How can a small protein grip a patch that mixes oily side chains with charged and polar ones? Covering the first is generally favorable, while covering the second costs them their water unless the binder supplies a partner. The patch here belongs to a Streptomyces thioesterase and consists mostly of loops, and the binder is a 73-residue minibinder. All structures and effects on binding described here come from prediction, not from laboratory measurement.

Target sequence: MTFFTFECPIRWSDMDANGHVNNAVYARYLEETRVNMFADLVPSDPQERLRQNFVVSEQTMKFLQPLVYRTEPVAIVARVTGMKAVSFSLECEIQDDQATYLKASTLMAAYDSTQGRVRRLTAAERDSLSRFTECRDSLAA

Starting binder: SRAEARARVLLERLRAAIEAGDAEAFSRTLGQSLQAYFAIEDEEAKERFSREVDELVLEILRRHGIRPRLVLN

Modelled complex:
Amino acid sequence: MTFFTFECPIRWSDMDANGHVNNAVYARYLEETRVNMFADLVPSDPQERLRQNFVVSEQTMKFLQPLVYRTEPVAIVARVTGMKAVSFSLECEIQDDQATYLKASTLMAAYDSTQGRVRRLTAAERDSLSRFTECRDSLAA
Amino acid sequence: SRAEARARVLLERLRAAIEAGDAEAFSRTLGQSLQAYFAIEDEEAKERFSREVDELVLEILRRHGIRPRLVLN
């Protein structure tokens, strides 16, 4: 199994007044992880990007330990945990050698923005996402 | 504004800590800077202050190898 890992910078201004990463900021860290994870799937044609889009359908976050500012990045480890005809699921952890700070589950829907509709994953998308999964049972769906 | 005047003073203190290579002074001033940041009402001034502080963090790391922490009192 191969995890995707993103070394996520922590900005000084990401802190709340108590000196911990603002809970809403974690959603941005997860988004940055997905942007980097899916970079190979972004079409060069801007109109094709709209047809081959992804949207977040559901996201849950469990806040385990406060993350405080430091100059070193924090690791975000992601894997694909399920893949269906029109969707896939991600599990993410934000961590370093000291702690796990956050666990998240995200359901992504394949989406055609030009038509405002959910669409099927393409074969290329399925192949690319399979690098981060051992999901044999999702092929039946 | 009063918060923006304080932010300018704090930038001067961060620069002085860089010149002295003083990790503790920088870290304490960084904590004070976070509170000043929240007090700035003008969004453009707020973002400008944030960027200026970020540049100074990179500068003390580059010049002295210092990795500051956020110290709140």
């Amino acid at each position: 199994m191969t995890f995707f890992t993103f070394e996520c910078p922590i900005r000084w201004s990401d802190m709340d007044a108590n000196g911990h990463v603002n809970n809403a900021v974690y959603a941005r860290y997860l988004e940055e992880t997905r942007v980097n994870m899916f970079a190979d799937l972004v079409p060069s044609d801007p109109q094709e990007r709209l047809r081959q889009n992804f949207v977040v359908s559901e996201q849950t976050m469990k806040f385990l330990q406060p993350l405080v500012y430091r100059t070193e990045p924090v690791a975000i480890v992601a894997r694909v945990t399920g893949m269906k005809a029109v969707s896939f699921s991600l599990e993410c952890e934000i961590q370093d050698d000291q702690a796990t700070y956050l666990k998240a589950s995200t359901l992504m829907a394949a989406y055609d923005s030009t038509q405002g509709r959910v669409r099927r994953l393409t074969a290329a998308e399925r192949d690319s996402l399979s690098r981060f999964t051992e999901c044999r049972d999702s092929l039946a769906a | 504004s009063r918060a923006e005047a304080r932010a300018r003073v704090l930038l001067e203190r961060l620069r002085a800590a860089i010149e002295a290579g003083d990790a503790e002074a920088f870290s304490r001033t960084l904590g004070q800077s976070l509170q000043a940041y929240f007090a700035i009402e003008d969004e453009e001034a707020k973002e400008r202050f944030s960027r200026e502080v970020d540049e100074l963090v990179l500068e003390i790391l580059r010049r002295h190898g210092i990795r500051p922490r956020l110290v709140l009192n």

Each variant makes one substitution in the binder and is compared with the baseline, the best design up to that point.

What happens when L30K puts a lysine in the binder's second helix? The variant ranks worse. Leu30 lies against target Trp12 and Tyr69 and forms a backbone hydrogen bond with Trp12, whereas with lysine the model cannot place the binder reliably. A charge is probably costly beside these aromatic rings, so leucine stays.

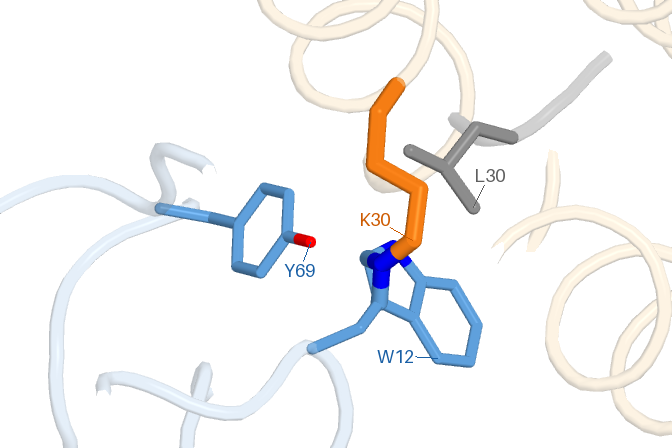
L30K is shown beside target Trp12 and Tyr69, with the old side chain in gray, the new one in orange and target residues in blue. Only one of the repeated predictions is pictured each time, with dashes for its possible hydrogen bonds; the description keeps to bonds found in a majority of the models.

How does L34V, one turn along the same helix, compare? It underperforms in silico. Leu34 rests on target Trp12 and Met15, and the valine variant yields no dependable complex. Valine is shorter and branches next to the backbone, so it may fail to reproduce leucine's fit.

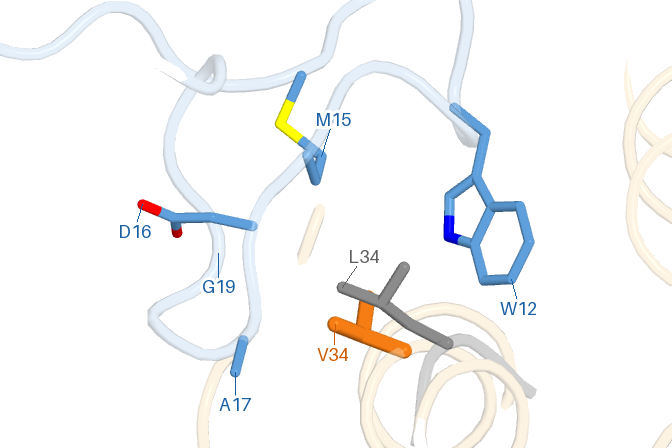
L34V is shown with target Trp12, Met15, Asp16, Ala17 and Gly19.

What does R67P do in the binder's terminal loop? It ranks below the baseline. Arg67 hydrogen-bonds to target Thr71 and forms a salt bridge with target Glu72. Proline can do neither and also restricts the backbone. Either change could explain why the predicted placement becomes uncertain.

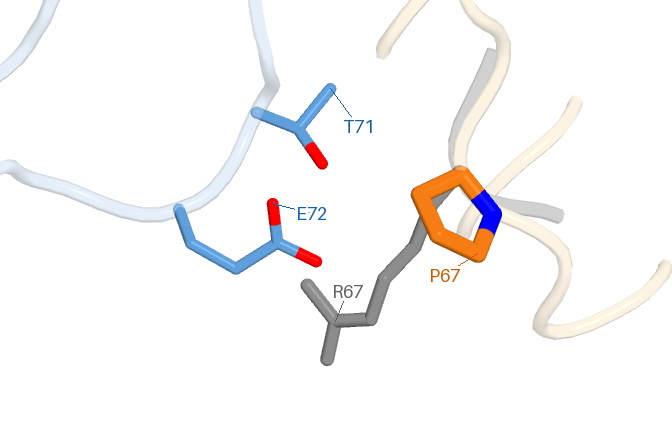
R67P is shown with target Thr71 and Glu72.

What follows from V57I in the third helix? This variant outperforms the starting design in silico. Val57 only grazes target Tyr69 and Thr71, while Ile57 reaches Trp12. The extra carbon plausibly fills space beside the tryptophan without changing the residue's nonpolar character. Ile57 joins the baseline.

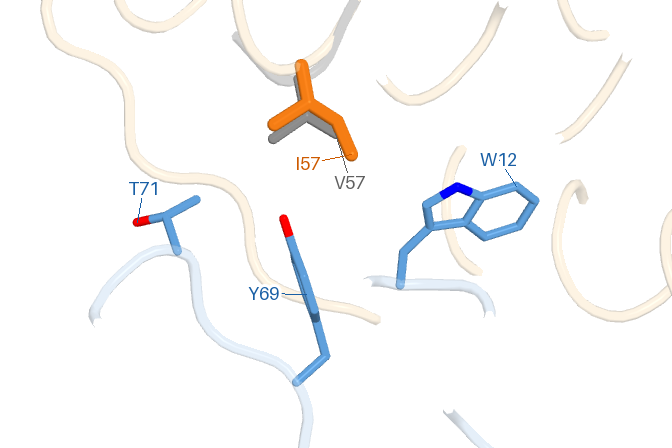
V57I is shown with target Trp12, Tyr69 and Thr71.

How does the binder's loop respond to L70V? The design ranks better, and Val70 is carried forward. Leu70 touches target Met15 and Tyr69, but valine keeps only Tyr69. The contacts do not explain the gain, though they show that touching more of the target is not always an advantage.

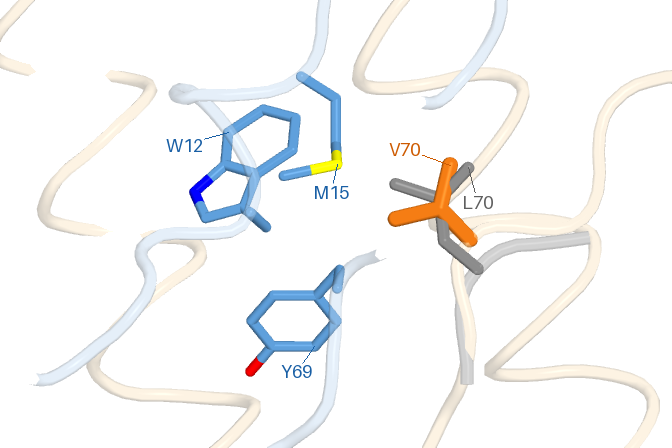
L70V is shown with target Trp12, Met15 and Tyr69.

What is the effect of F38L in the second helix? It outperforms the baseline in silico. In that baseline Phe38 leans on target Asp16, whereas Leu38 sits against Ala17. Alanine's methyl group is arguably a better neighbor for a hydrocarbon than a charged aspartate is. Binder Arg51 also comes close to target Arg11, a pairing of like charges that is unlikely to help. The baseline now carries V57I, L70V and F38L.

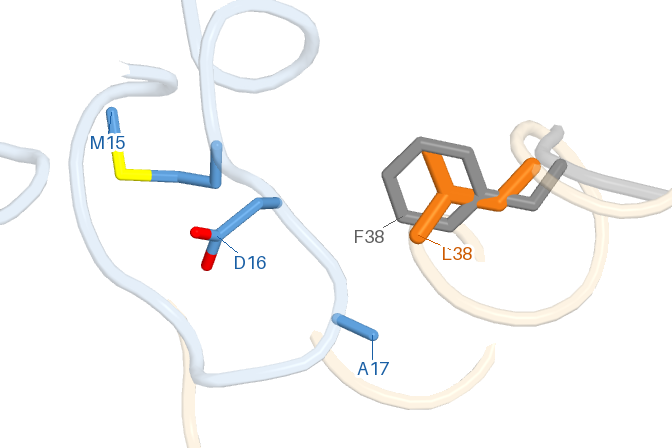
F38L is shown with target Met15, Asp16 and Ala17.

How does an aromatic ring fare at position 30, with L30F? It ranks far worse. Phe30 meets target Trp12 and Tyr69 just as leucine does, but binder Glu47 loses its salt bridge to target Arg11, and binder Ser50 loses its hydrogen bond to the same arginine. The bulkier ring may disturb how the helices settle. Together with L30K, this suggests that both shape and nonpolar character matter here.

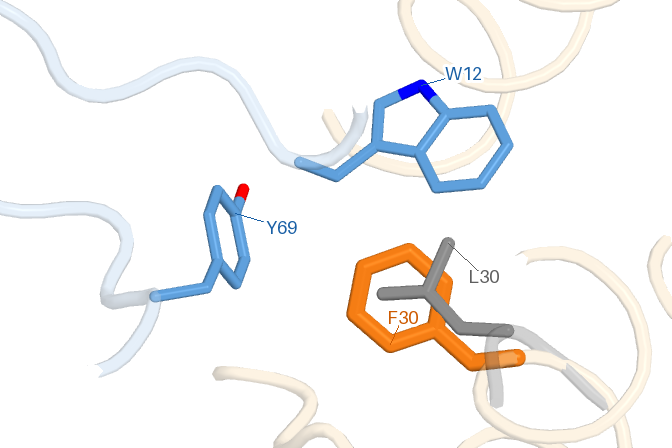
L30F is shown with target Trp12 and Tyr69.

What about L38Y, which places a phenol in the second helix? The variant underperforms in silico by a wide margin. Tyr38 gives up leucine's contact with target Ala17 and hydrogen-bonds to the backbone of Met15, while binder Arg51 moves away from target Arg11. Since leucine also beats phenylalanine here, a compact aliphatic group seems to suit this spot better than a ring, even one offering a hydrogen bond.

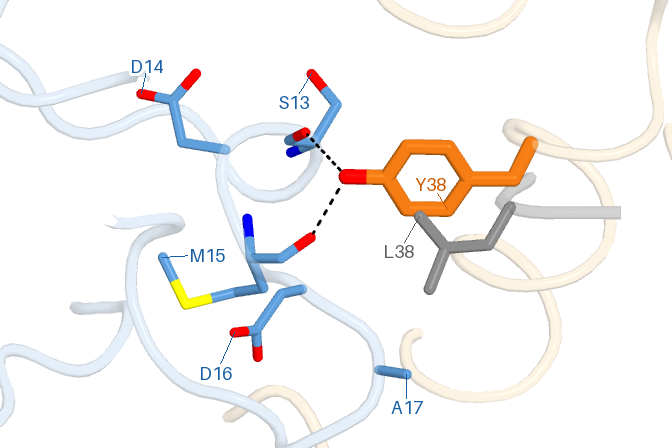
L38Y is shown with target Ser13, Asp14, Met15, Asp16 and Ala17.

How does position 34 take L34W? The ranking drops steeply. Leucine's packing against target Trp12 and Met15 gives way to a complex the model cannot settle on. An indole is probably too large for this space, so with valine also falling short, the position appears selective about fit.

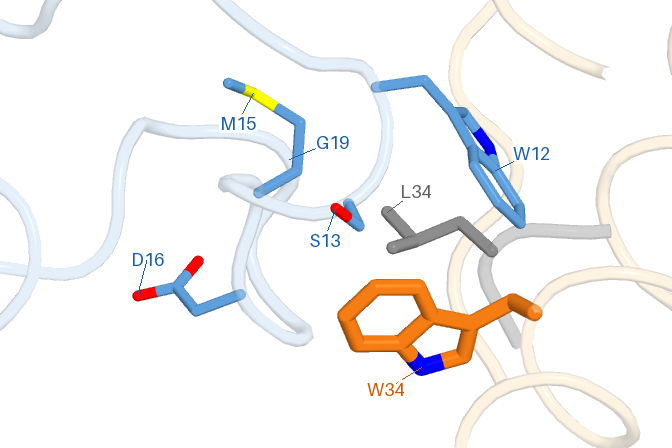
L34W is shown with target Trp12, Ser13, Met15, Asp16 and Gly19.

What comes of D54L in the third helix? It ranks far below the baseline. Asp54 forms a salt bridge with target Arg11 and a hydrogen bond with Trp12. Leucine can supply neither, and no trustworthy arrangement is predicted. The likely lesson is that even beside a tryptophan, polar groups on the target need polar partners.

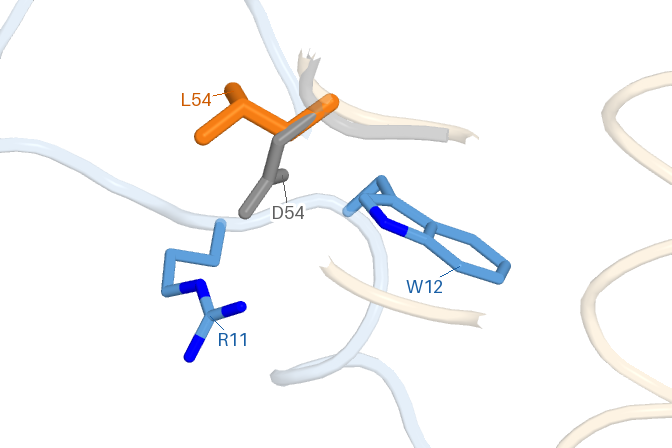
D54L is shown with target Arg11 and Trp12, with the variant laid onto the earlier design's pose.

Where does V70I leave the design? It ranks about level with the baseline, so valine stays. Ile70 adds target Trp12 and Met15 to the existing Tyr69 contact, but binder Glu47 and Arg51 lose their contacts with target Arg11. Gains and losses may cancel. Valine and isoleucine both branch next to the backbone, unlike leucine, and that shape may suit this loop position.

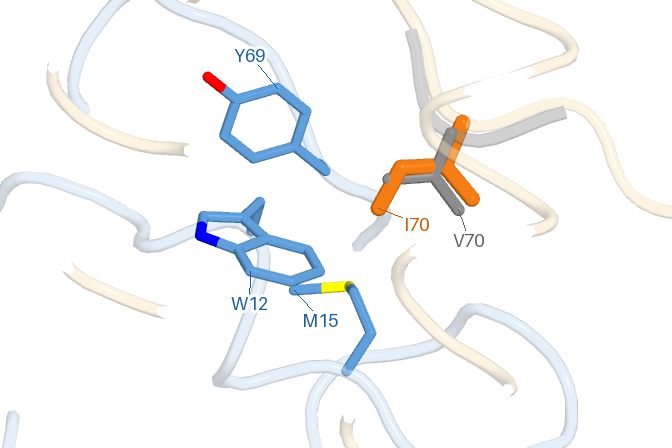
V70I is shown with target Trp12, Met15 and Tyr69.

What does L72Y do near the binder's C-terminus? It underperforms heavily in silico. Leu72 touches only target Asn18. Tyr72 spreads across Ala17, Asn18 and Gly19 and hydrogen-bonds to the backbone of Asp16 and Gly19. This looks like a richer interface, so the contacts leave the decline unexplained, and leucine is retained.

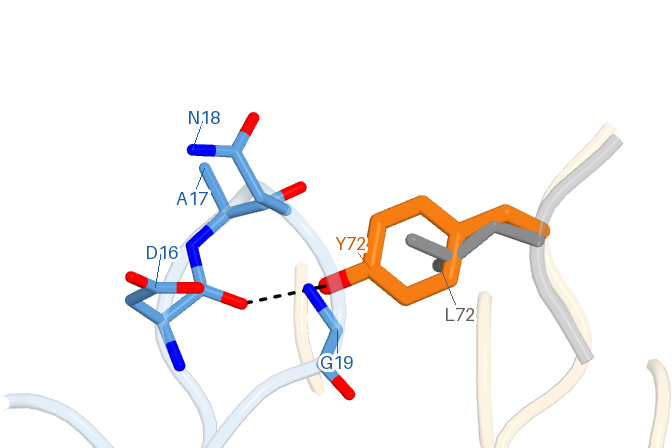
L72Y is shown with target Asp16, Ala17, Asn18 and Gly19.

How does a flexible side chain behave at position 34, with L34M? The variant ranks much worse. Met34 keeps target Trp12 and Met15 and extends to Asp16. Elsewhere, binder Glu47 and Arg51 part from target Arg11, and binder Ser50 loses its backbone hydrogen bond with Trp12. The longer chain may nudge the third helix away from its polar partners.

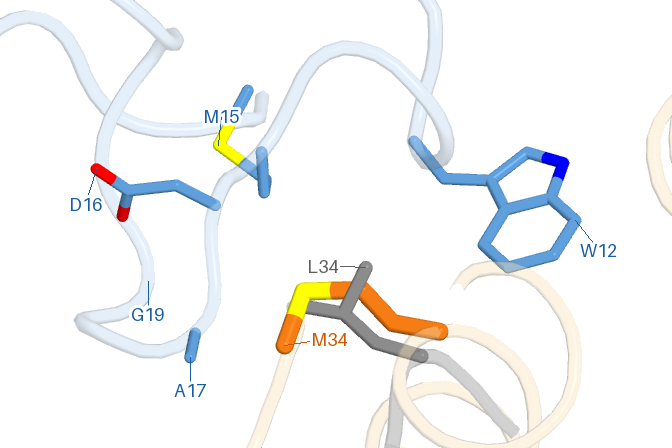
L34M is shown with target Trp12, Met15, Asp16, Ala17 and Gly19.

What happens with I57P in the third helix? It falls far behind the baseline in silico. Ile57 lies against target Trp12 and Tyr69, while Pro57 has no consistent target contact and the binder shifts position. Binder Ser33 leaves Trp12, Tyr37 leaves target Ser13, and the Glu47 salt bridge breaks. New packing by binder Leu38 and Ser50 does not compensate. Proline lacks the backbone NH that a helix relies on, so distortion probably adds to the loss of isoleucine's reach.

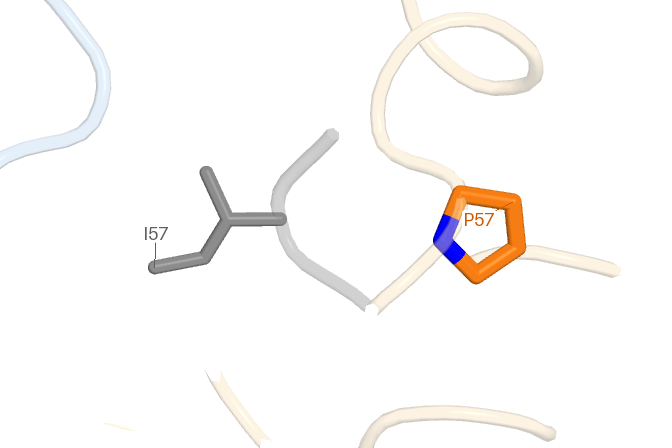
I57P is shown with the old binder laid onto the new pose, and no target residue is close enough to be drawn.

What is the result of S50G, earlier in that helix? The design ranks far worse. Ser50 hydrogen-bonds to target Arg11 and Ser13 and has a backbone hydrogen bond with Trp12, whereas Gly50 merely brushes Trp12. Binder Leu30 and Asp54 gain backbone-mediated hydrogen bonds with Trp12, but Leu30 leaves target Tyr69 and Glu47 leaves Arg11. Losing the hydroxyl plausibly undoes this polar network, and glycine may also loosen the helix.

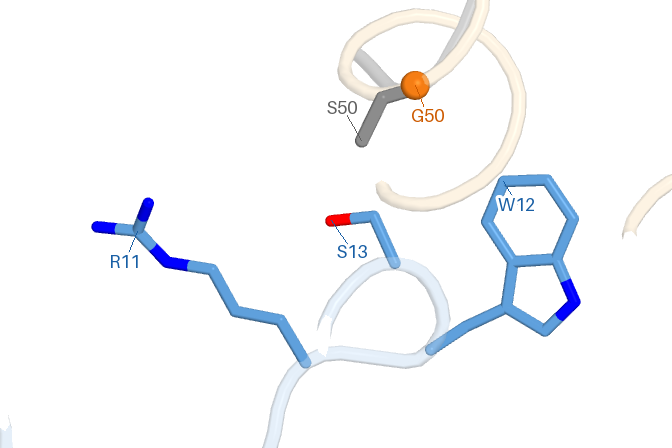
S50G is shown with target Arg11, Trp12 and Ser13.

How does Y37N in the second helix compare? It underperforms the baseline in silico. Tyr37 covers target Trp12 and Ser13, but Asn37 reaches only Trp12, and binder Arg51 again withdraws from target Arg11. A small amide presumably covers this helical stretch of the target less well than a broad ring does.

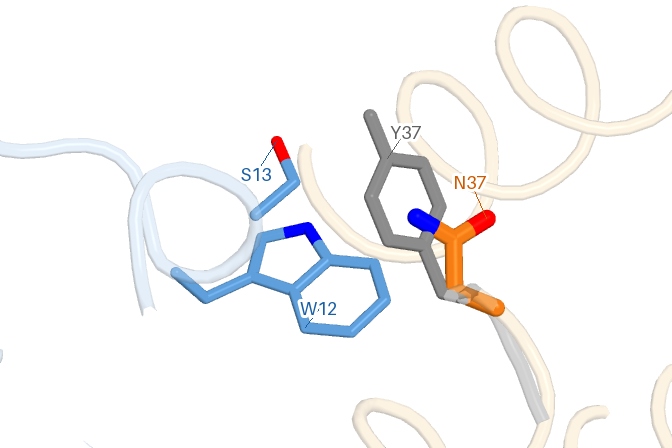
Y37N is shown with target Trp12 and Ser13.

What does L34I, an exchange between isomers, do? It ranks worse. Ile34 touches target Trp12 and Met15 just as leucine does. Binder Arg67 gains packing against target Glu72, and binder Arg51 leaves target Arg11, neither of which accounts for the drop. Branching next to the backbone, shared with valine, may fit this helix position poorly. Leucine beats smaller, larger and equal-sized replacements, which points to a preference for its particular shape.

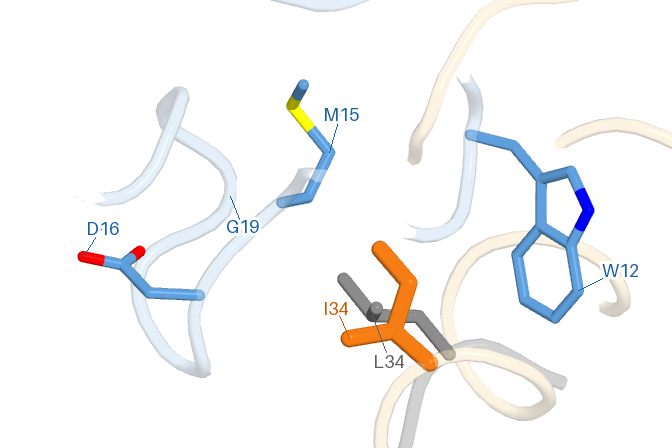
L34I is shown with target Trp12, Met15, Asp16 and Gly19.

The best design overall combines V57I, L70V and F38L. It ranks far better than the starting binder, and its interface is predicted with confidence.

Final binder: SRAEARARVLLERLRAAIEAGDAEAFSRTLGQSLQAYLAIEDEEAKERFSREVDELILEILRRHGIRPRVVLN

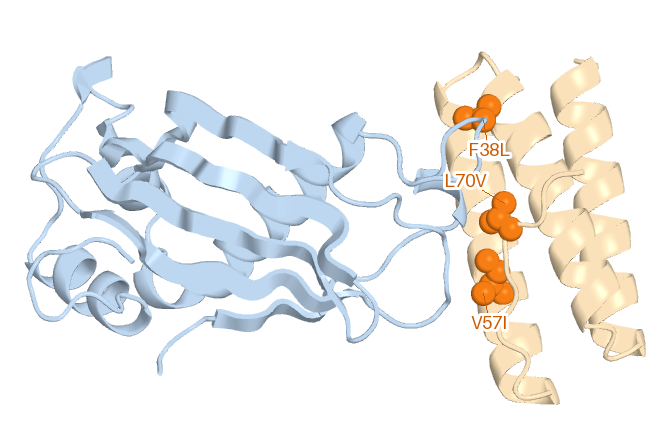
The whole final complex is shown with the target in pale blue, the binder in pale orange and the side chains that differ from the start as orange spheres.

The predictions favor a binder that closely surrounds target Trp12. Binder Leu30, Ser33, Leu34, Tyr37, Phe49, Val53 and Ile57 all lie against it, although positions 33, 49 and 53 are never varied. Leucine is preferred at 30 and 34, a broad ring at 37, and isoleucine at 57. Beside this core, the predictions favor leucine at 38 against target Ala17, valine or isoleucine at 70 against target Tyr69, and leucine over tyrosine at 72 against target Asn18.

Around that packing, the modelled interface calls for matched polar groups. Binder Asp54 and Ser50 engage target Arg11 and Trp12, with Ser50 also reaching Ser13, and binder Arg67 pairs with target Thr71 and Glu72. Binder Glu47 adds a salt bridge to Arg11, though it is not tested directly and V70I loses it without a clear penalty.

The predictions disfavor a positive charge at 30, aromatic rings at 30, 34, 38 and 72, proline at 57 or 67, and removal of the polar side chains at 50 and 54. They reward small adjustments of nonpolar shape, and extra contacts or hydrogen bonds alone are no assurance of stronger predicted binding.